Our target is a DUF2249 domain-containing protein from Actinomycetes, possibly just one domain of the full protein. The site we will look at spans a helix, neighbouring strands and nearby loops.

Here is the target: MKNLSILRRNTVMSLPISEKKGGCGCGHHNETPTLDARDLSPAIRHGAILGAIGQLQSGSSMDLIAPHNPLPLLEQVYELFGASVEITYVSEDPWTLNFAKS

And here is our starting design, an 88-residue minibinder: DNEYLEILKKLINENLEDEEFNRKNMVRTLFEIIRIVKEFAKEGPSPEEFDEMLKMVLKFLEKKGDEDIRKYVLKRIKRLFKKAKKKN

Folding the sequences together gives this model.
């Protein structure tokens, strides 16, 4: 039978290009999704954040807003994702971090 | 001869001498330290080995950490050794 090689797809599926006025009013990069953990119940906070980070595609990022410097969460991110996720502090008032999947 | 203690010593000394040390490097180094200490705790180190580990970590935190980071790391280390003792 024919040789089948699965190459990394570089072709984007055809989607309508949305021409928005440049933002949703969140105060961040227009296309950077933001998760505000200050409104999340402690019981689900870490799981929700880790799940969101885990769903990021290569080359994508997200912002997290937290009520405090989230060191326990960052340790979990480091343990689960290592170098594949880059952590950057964006601000401290409110605590805002960017997670970029490489 | 404790391999984790040598790894920890190298990591800390390299980062203490880094003149361009910043917050991004702090986070990475901090969690690498904790990861190494976790494995070190599982090895059941002697009191002398524990003392050496603690001295190195405290030296790093004094030079590079802030209050929140110091509290977090020390609390984390305490928990890691408590957990290792219970497994005995």
């Amino acid at each position: 039978m024919k040789n089948l090689s699965i190459l990394r797809r570089n072709t984007v599926m055809s989607l309508p290009i949305s021409e928005k006025k440049g933002g949703c009013g969140c105060g961040h990069h227009n296309e950077t999704p933001t998760l505000d953990a200050r409104d999340l119940s402690p019981a689900i906070r870490h799981g929700a954040i880790l799940g969101a980070i885990g769903q990021l595609q290569s080359g994508s990022s997200m912002d997290l807003i937290a009520p405090h410097n989230p060191l326990p969460l960052l340790e979990q991110v480091y343990e689960l994702f290592g170098a594949s996720v880059e952590i950057t502090y964006v601000s401290e008032d409110p605590w805002t971090l960017n997670f970029a999947k490489s | 001869d404790n391999e984790y203690l040598e790894i920890l010593k190298k990591l800390i000394n390299e980062n203490l001498e880094d003149e361009e040390f910043n917050r991004k490097n702090m986070v990475r180094t901090l969690f690498e330290i904790i990861r190494i200490v976790k494995e070190f705790a599982k090895e059941g180190p002697s009191p002398e080995e524990f003392d050496e580990m603690l001295k190195m970590v405290l030296k790093f935190l004094e030079k590079k950490g802030d209050e929140d980071i110091r509290k977090y790391v020390l609390k984390r280390i305490k928990r890691l050794f408590k957990k290792a003792k219970k497994k005995n």

Each effect I describe rests on a predicted interface, so structures and outcomes alike are computed, not measured.

The target's helix offers Leu71, Pro72, Leu74 and Tyr78 for packing, alongside acidic Glu75 and Glu79. A strand runs from Val85 to Tyr89, and Asn69, Glu92 and Trp95 sit in loops. The binder faces this surface with helices 2 and 4. Every round makes replacements in the best design so far, which I call the parent sequence.

## Round 1: Positions 24 and 31

Predicted affinity for the p.Lys24Met + p.Phe31Asp variant goes down sharply. The model cannot place it reliably, so we reason from the parent. There, on helix 2, Lys24 pairs with target Glu86, and Phe31 lies against target Leu74, Glu75 and Tyr78. Methionine cannot form that salt bridge, and aspartate would bring negative charge to a partly oily, already acidic patch.

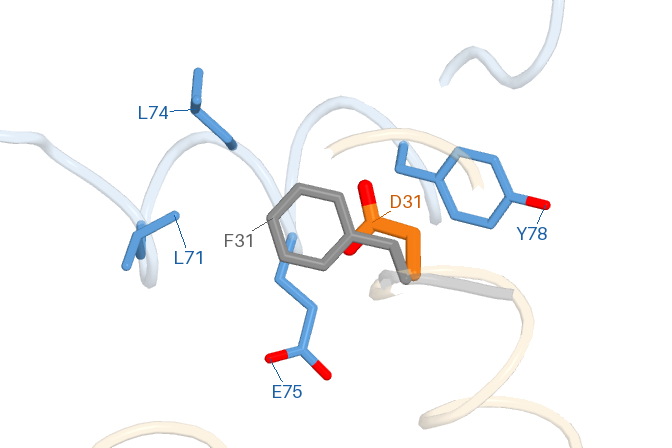
Here is p.Phe31Asp, overlaid on the parent's pose near target Leu74, Glu75 and Tyr78, with the old side chain gray, the new one orange and target residues blue. Each close-up shows one of several predicted models, with close polar atoms joined by dashes; a bond that most other predictions lack is treated as absent in the text.

## Round 2: Positions 23, 31, 68 and 72

With p.Arg23Leu + p.Phe31Tyr + p.Asp68Asn + p.Tyr72Gln in place, modelled binding is far weaker than for the parent sequence. Again there is no trustworthy pose. Leucine gives up Arg23's salt bridge to target Glu92. On helix 4, we lose the Tyr72 ring, which covers target Leu71 and Pro72 and hydrogen-bonds to Glu75. Either could matter, but we cannot separate them from the other replacements.

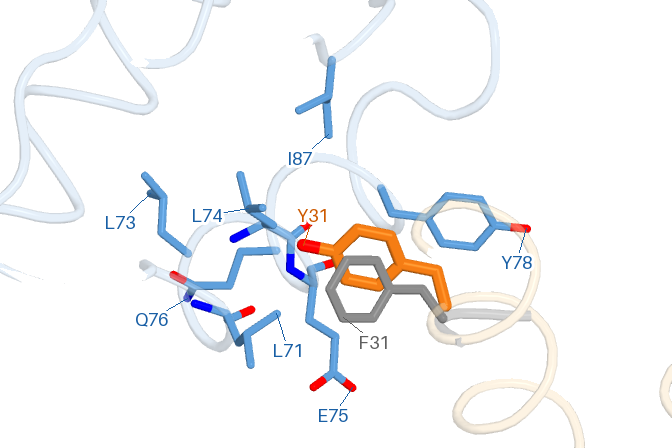
This overlay puts p.Phe31Tyr on the parent's pose beside target Leu74, Glu75 and Tyr78.

## Round 3: Positions 23, 31, 38 and 76

The p.Arg23His + p.Phe31Leu + p.Lys38Arg + p.Arg76Glu variant is likely to bind much less avidly than the parent sequence. Its placement is uncertain too. The binder loses the arginines that pair with target Glu92 and Glu75, and its new Glu76 would plausibly repel Glu75. We keep the starting design.

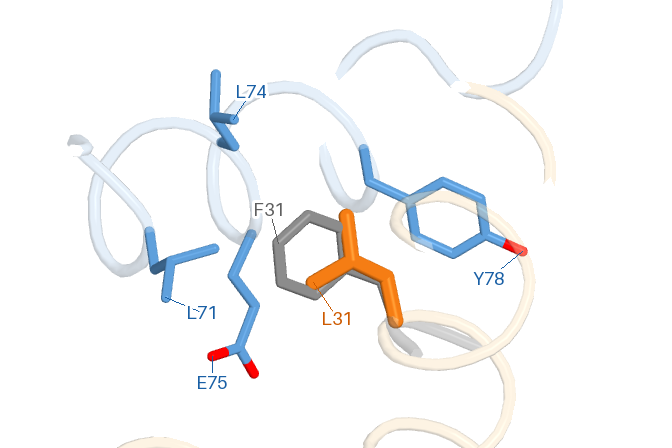
We see p.Phe31Leu superimposed on the parent's pose, with target Leu71, Leu74, Glu75 and Tyr78.

## Round 4: Positions 24 and 68

Predicted affinity after p.Lys24Asn + p.Asp68Glu stands above that of the parent sequence, so we carry both forward. Asn24 trades the salt bridge to target Glu86 for contact with Thr88 and a hydrogen bond to the Tyr89 backbone. A small amide suits exposed strand backbone. Binder Glu68 only grazes target Asn69 and Leu71, so I suspect Asn24, though neither is tested alone.

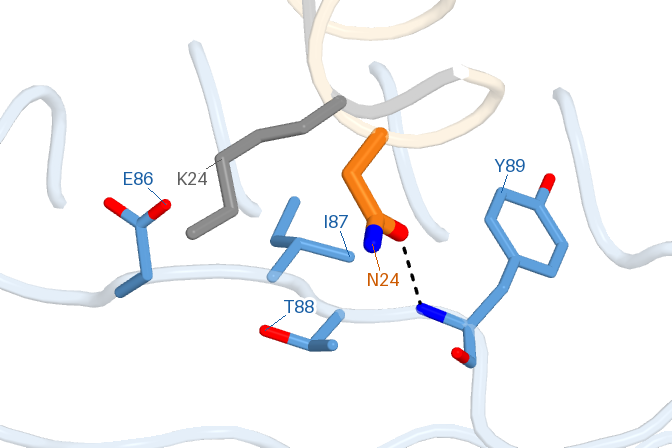
Here p.Lys24Asn faces the target strand from Glu86 to Tyr89.

## Round 5: Positions 24 and 68

In silico, affinity of the p.Asn24Ile + p.Glu68Val variant declines relative to the parent sequence. Ile24 rests against target Ile87 and Tyr89, but its side chain cannot hydrogen-bond, and Val68 makes no lasting contact. Binder Val27 also moves from target Tyr89 to Leu71. The new oily contact apparently does not cover the losses.

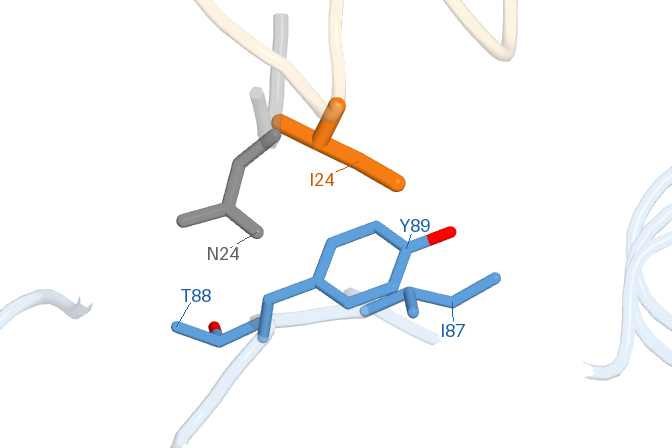
This is p.Asn24Ile beside target Ile87, Thr88 and Tyr89.

## Round 6: Positions 24 and 32

Predicted affinity for p.Asn24Arg + p.Glu32Ala goes down. Arg24 merely brushes the target strand, without bonding to its backbone or pairing with Glu86. Ala32 drops the hydrogen bond that Glu32 makes to target Tyr78. Either loss could explain the result.

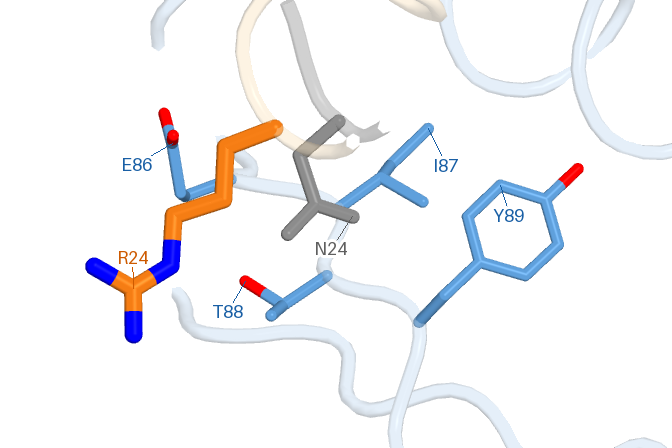
We look at p.Asn24Arg along target Glu86 to Tyr89.

## Round 7: Positions 31 and 35

With p.Phe31Leu + p.Arg35Glu in place, computed binding is weaker than for the parent sequence. Leu31 meets the same target residues as phenylalanine, and Glu35 leans on target Tyr78, which arginine hardly reaches. But the binder shifts: Lys38 pairs with target Glu79, while Glu32 loses its bond to Tyr78. Extra negative charge near this acidic helix may be the cost.

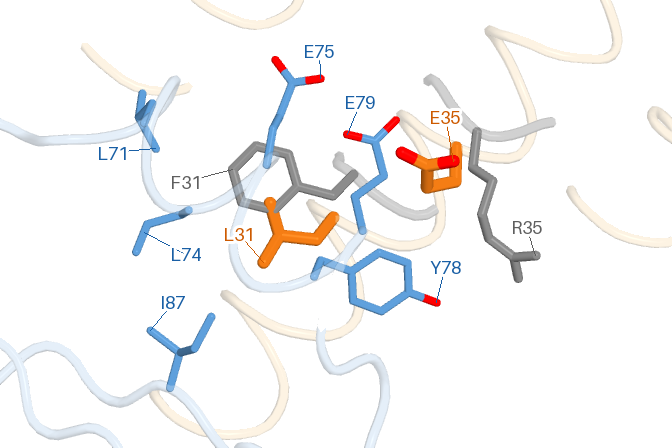
Here p.Phe31Leu + p.Arg35Glu face the target helix around Leu74, Glu75, Tyr78 and Glu79.

## Round 8: Positions 24 and 76

The p.Asn24Gln + p.Arg76Lys variant is expected to bind less avidly than the parent sequence. Glutamine, one carbon longer, still touches target Thr88 but misses the Tyr89 backbone. Lys76 keeps the salt bridge to target Glu75, yet lacks arginine's packing there and its reach to Glu79. Geometry seems to matter even when the chemistry is conserved.

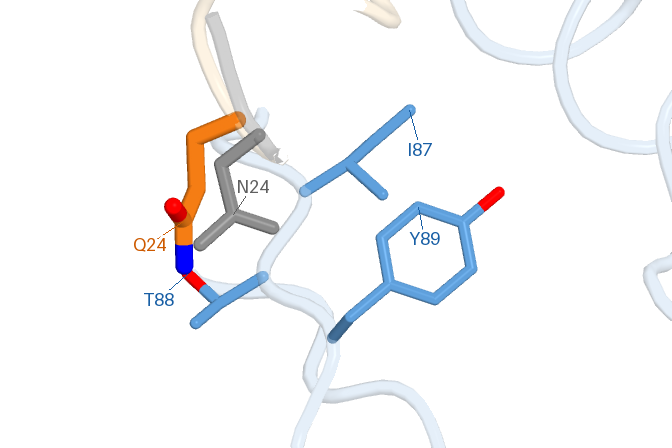
This view has p.Asn24Gln next to target Ile87, Thr88 and Tyr89.

## Round 9: Position 17

Predicted affinity after p.Glu17Lys stands about level with that of the parent sequence. Neither side chain at this helix 1 position consistently reaches the target. Binder Glu68 picks up a hydrogen bond and packing with target Asn69, to no evident benefit, and we leave the replacement behind.

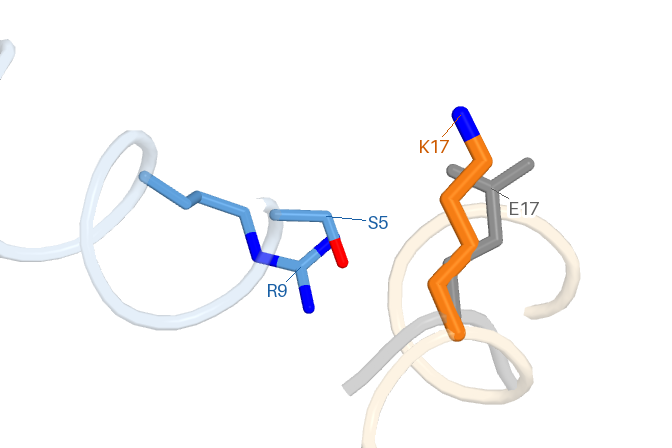
We see p.Glu17Lys with target Ser5 and Arg9, the old binder overlaid on the new pose.

## Round 10: Positions 30 and 31

In silico, affinity of the p.Leu30Met + p.Phe31Leu variant improves over the parent sequence, and it becomes our parent. Long, flexible Met30 reaches target Leu71, which Leu30 does not hold, while Leu31 keeps phenylalanine's partners. Binder Arg35, Lys38 and Glu68 also gain contacts, with target Tyr78, Glu79 and Asn69 respectively. Notice that Leu31 also appears in rounds 3 and 7, so its company seems to decide the outcome.

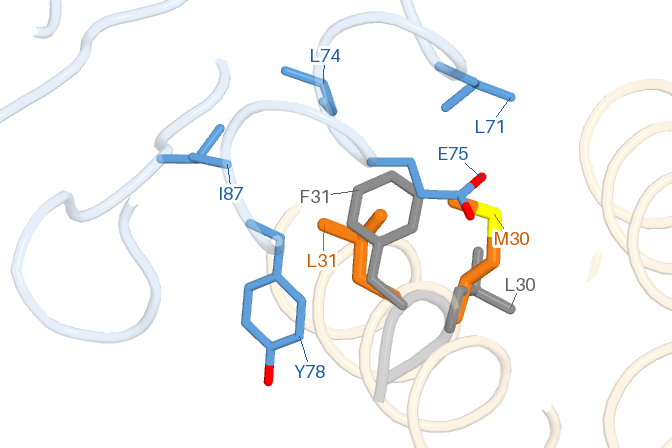
Here are p.Leu30Met + p.Phe31Leu against target Leu71, Leu74, Glu75 and Tyr78.

## Round 11: Positions 24 and 72

Predicted affinity for p.Asn24Ser + p.Tyr72Leu goes down. Serine preserves the bond to the target's Tyr89 backbone, though not the packing on that residue. Leu72 holds target Leu71 but lets go of Pro72 and Glu75, and binder Glu68 and Ile69 lose packing nearby. That points toward the missing tyrosine, without proving it.

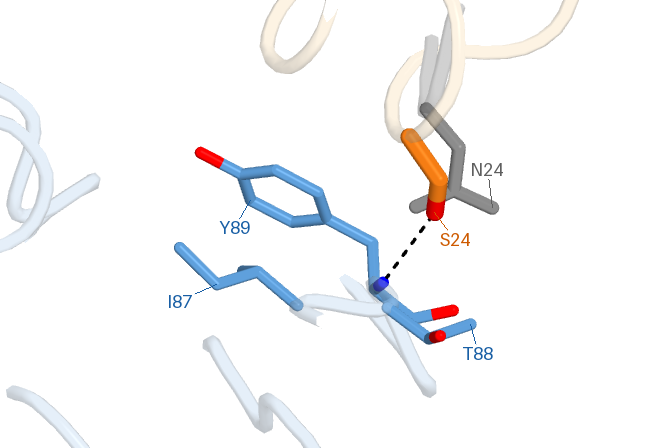
This is p.Asn24Ser by target Ile87, Thr88 and Tyr89.

## Round 12: Position 28

With p.Arg28Tyr in place, modelled binding is stronger than for the parent sequence, and we keep it. This helix 2 replacement comes alone, so it earns the credit. Arginine only skims target Glu86 and Ile87. Tyrosine nestles against Tyr78 and Ile87 and hydrogen-bonds to the Ile87 backbone. Spanning helix and strand this way probably outweighs the packing that binder Asn24 and Arg35 lose.

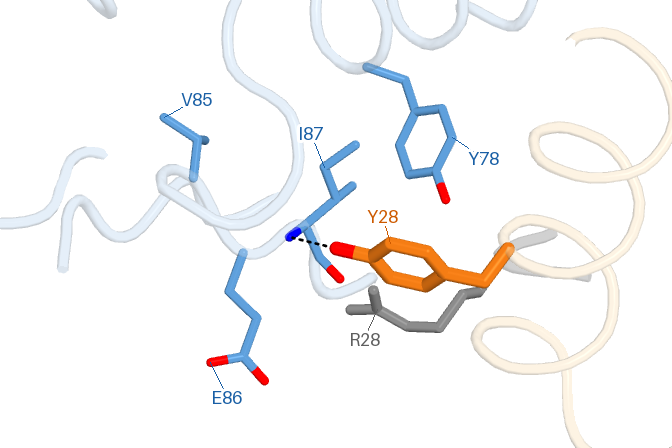
Here p.Arg28Tyr appears with target Tyr78, Val85, Glu86 and Ile87.

## Round 13: Position 7

The p.Ile7Glu variant is likely to bind about as well as the parent sequence. This helix 1 position stays off the interface with either residue, and the parent is unchanged.

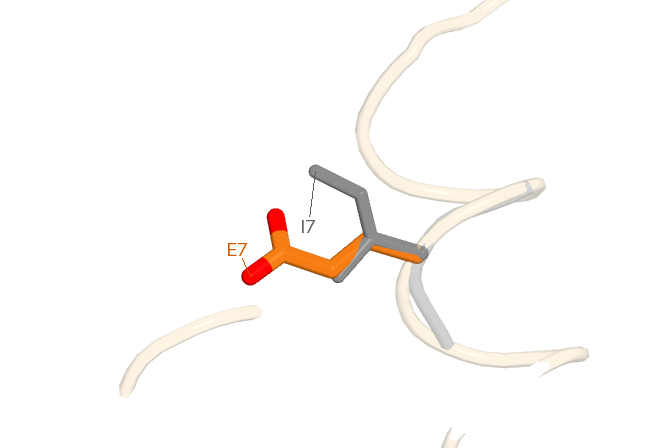
We see p.Ile7Glu with the old binder overlaid on the new pose, and no target residue near enough to draw.

## Round 14: Positions 7, 27, 32 and 48

Predicted affinity after p.Ile7Glu + p.Val27Leu + p.Glu32Asp + p.Glu48Lys stands above that of the parent sequence, and all four go forward. Val27 touches just target Tyr89, whereas the larger Leu27 also reaches Ile87 and Leu74, which binder Leu31 now releases. Asp32 retains the hydrogen bond to target Tyr78, with less packing. Glu7 and Lys48 lie off the interface. Better filling by Leu27 is a reasonable inference, though nothing isolates it.

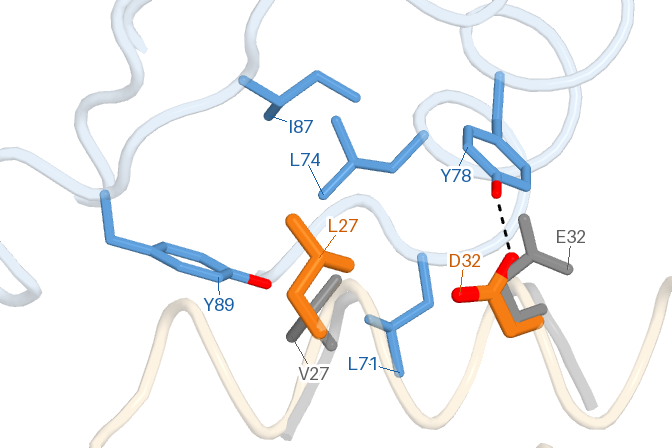
Here p.Val27Leu + p.Glu32Asp sit near target Leu74, Tyr78, Ile87 and Tyr89.

## Round 15: Positions 23 and 76

In silico, affinity of the p.Arg23Phe + p.Arg76Leu variant declines relative to the parent sequence. Phe23 lies against target Tyr89, Glu92 and Trp95, just as arginine does, but cannot pair with Glu92. Leu76 forfeits the salt bridge to target Glu75. Binder Lys38 steps in at Glu75, apparently without making up the difference.

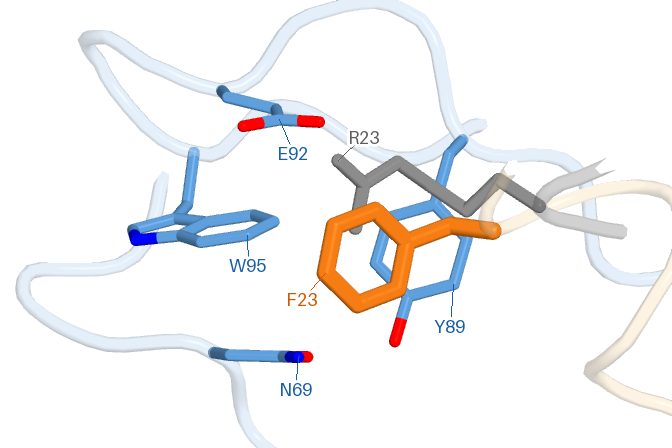
This view shows p.Arg23Phe with target Tyr89, Glu92 and Trp95.

## Round 16: Positions 23 and 76

Predicted affinity for p.Arg23Thr + p.Arg76Asp goes down. Short Thr23 keeps only target Tyr89, and Asp76 sets a negative charge beside target Glu75. Binder Arg79 now pairs with Glu75, but Glu68 loses its hydrogen bond to target Asn69, and Ile69 leaves target Leu71. Lost salt bridges and repulsion probably both contribute.

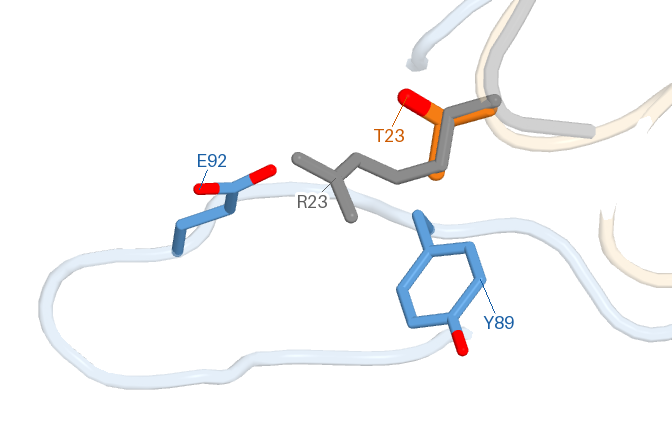
We see p.Arg23Thr near target Tyr89 and Glu92, the old binder overlaid on the new pose.

## What this target asks for

The best design is the one from round 14, with a confidently modelled interface and predicted binding far above the start.

Here is its sequence: DNEYLEELKKLINENLEDEEFNRNNMLYTMLDIIRIVKEFAKEGPSPKEFDEMLKMVLKFLEKKGDEEIRKYVLKRIKRLFKKAKKKN

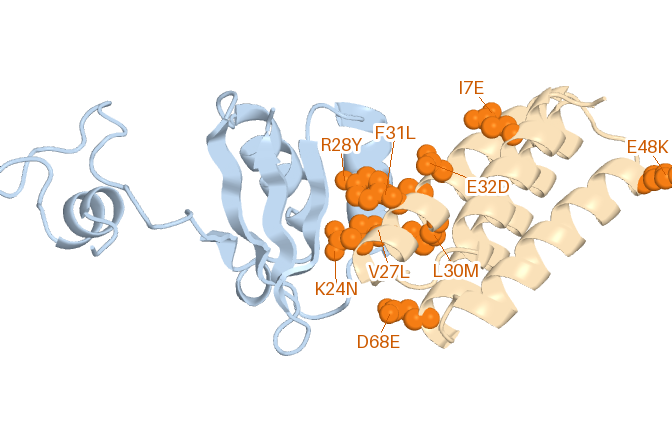
In the whole final complex, the target is pale blue, the binder pale orange, and side chains that differ from the start are orange spheres.

So what do the predictions favor? In the middle, they favor hydrophobic side chains: binder Leu27, Met30, Leu31 and Ile34 against the target's helix and adjoining strand. Along that strand, they favor hydrogen bonds to the backbone, from compact Asn24 and aromatic Tyr28, the one gain we can assign to a single replacement. On helix 4, they favor keeping Tyr72 over target Leu71 and Pro72, supported by Glu68 and Ile69.

Around the rim, they favor positive charge, with binder Arg23 at target Glu92, Lys38 at Glu79 and Arg76 at Glu75, plus an acid at position 32 to bond with target Tyr78.

They disfavor acids at binder positions 31, 35 and 76, long or oily side chains at 24, and giving up Arg23 or Arg76. Hold those warnings a little loosely, because each comes from replacements made in combination.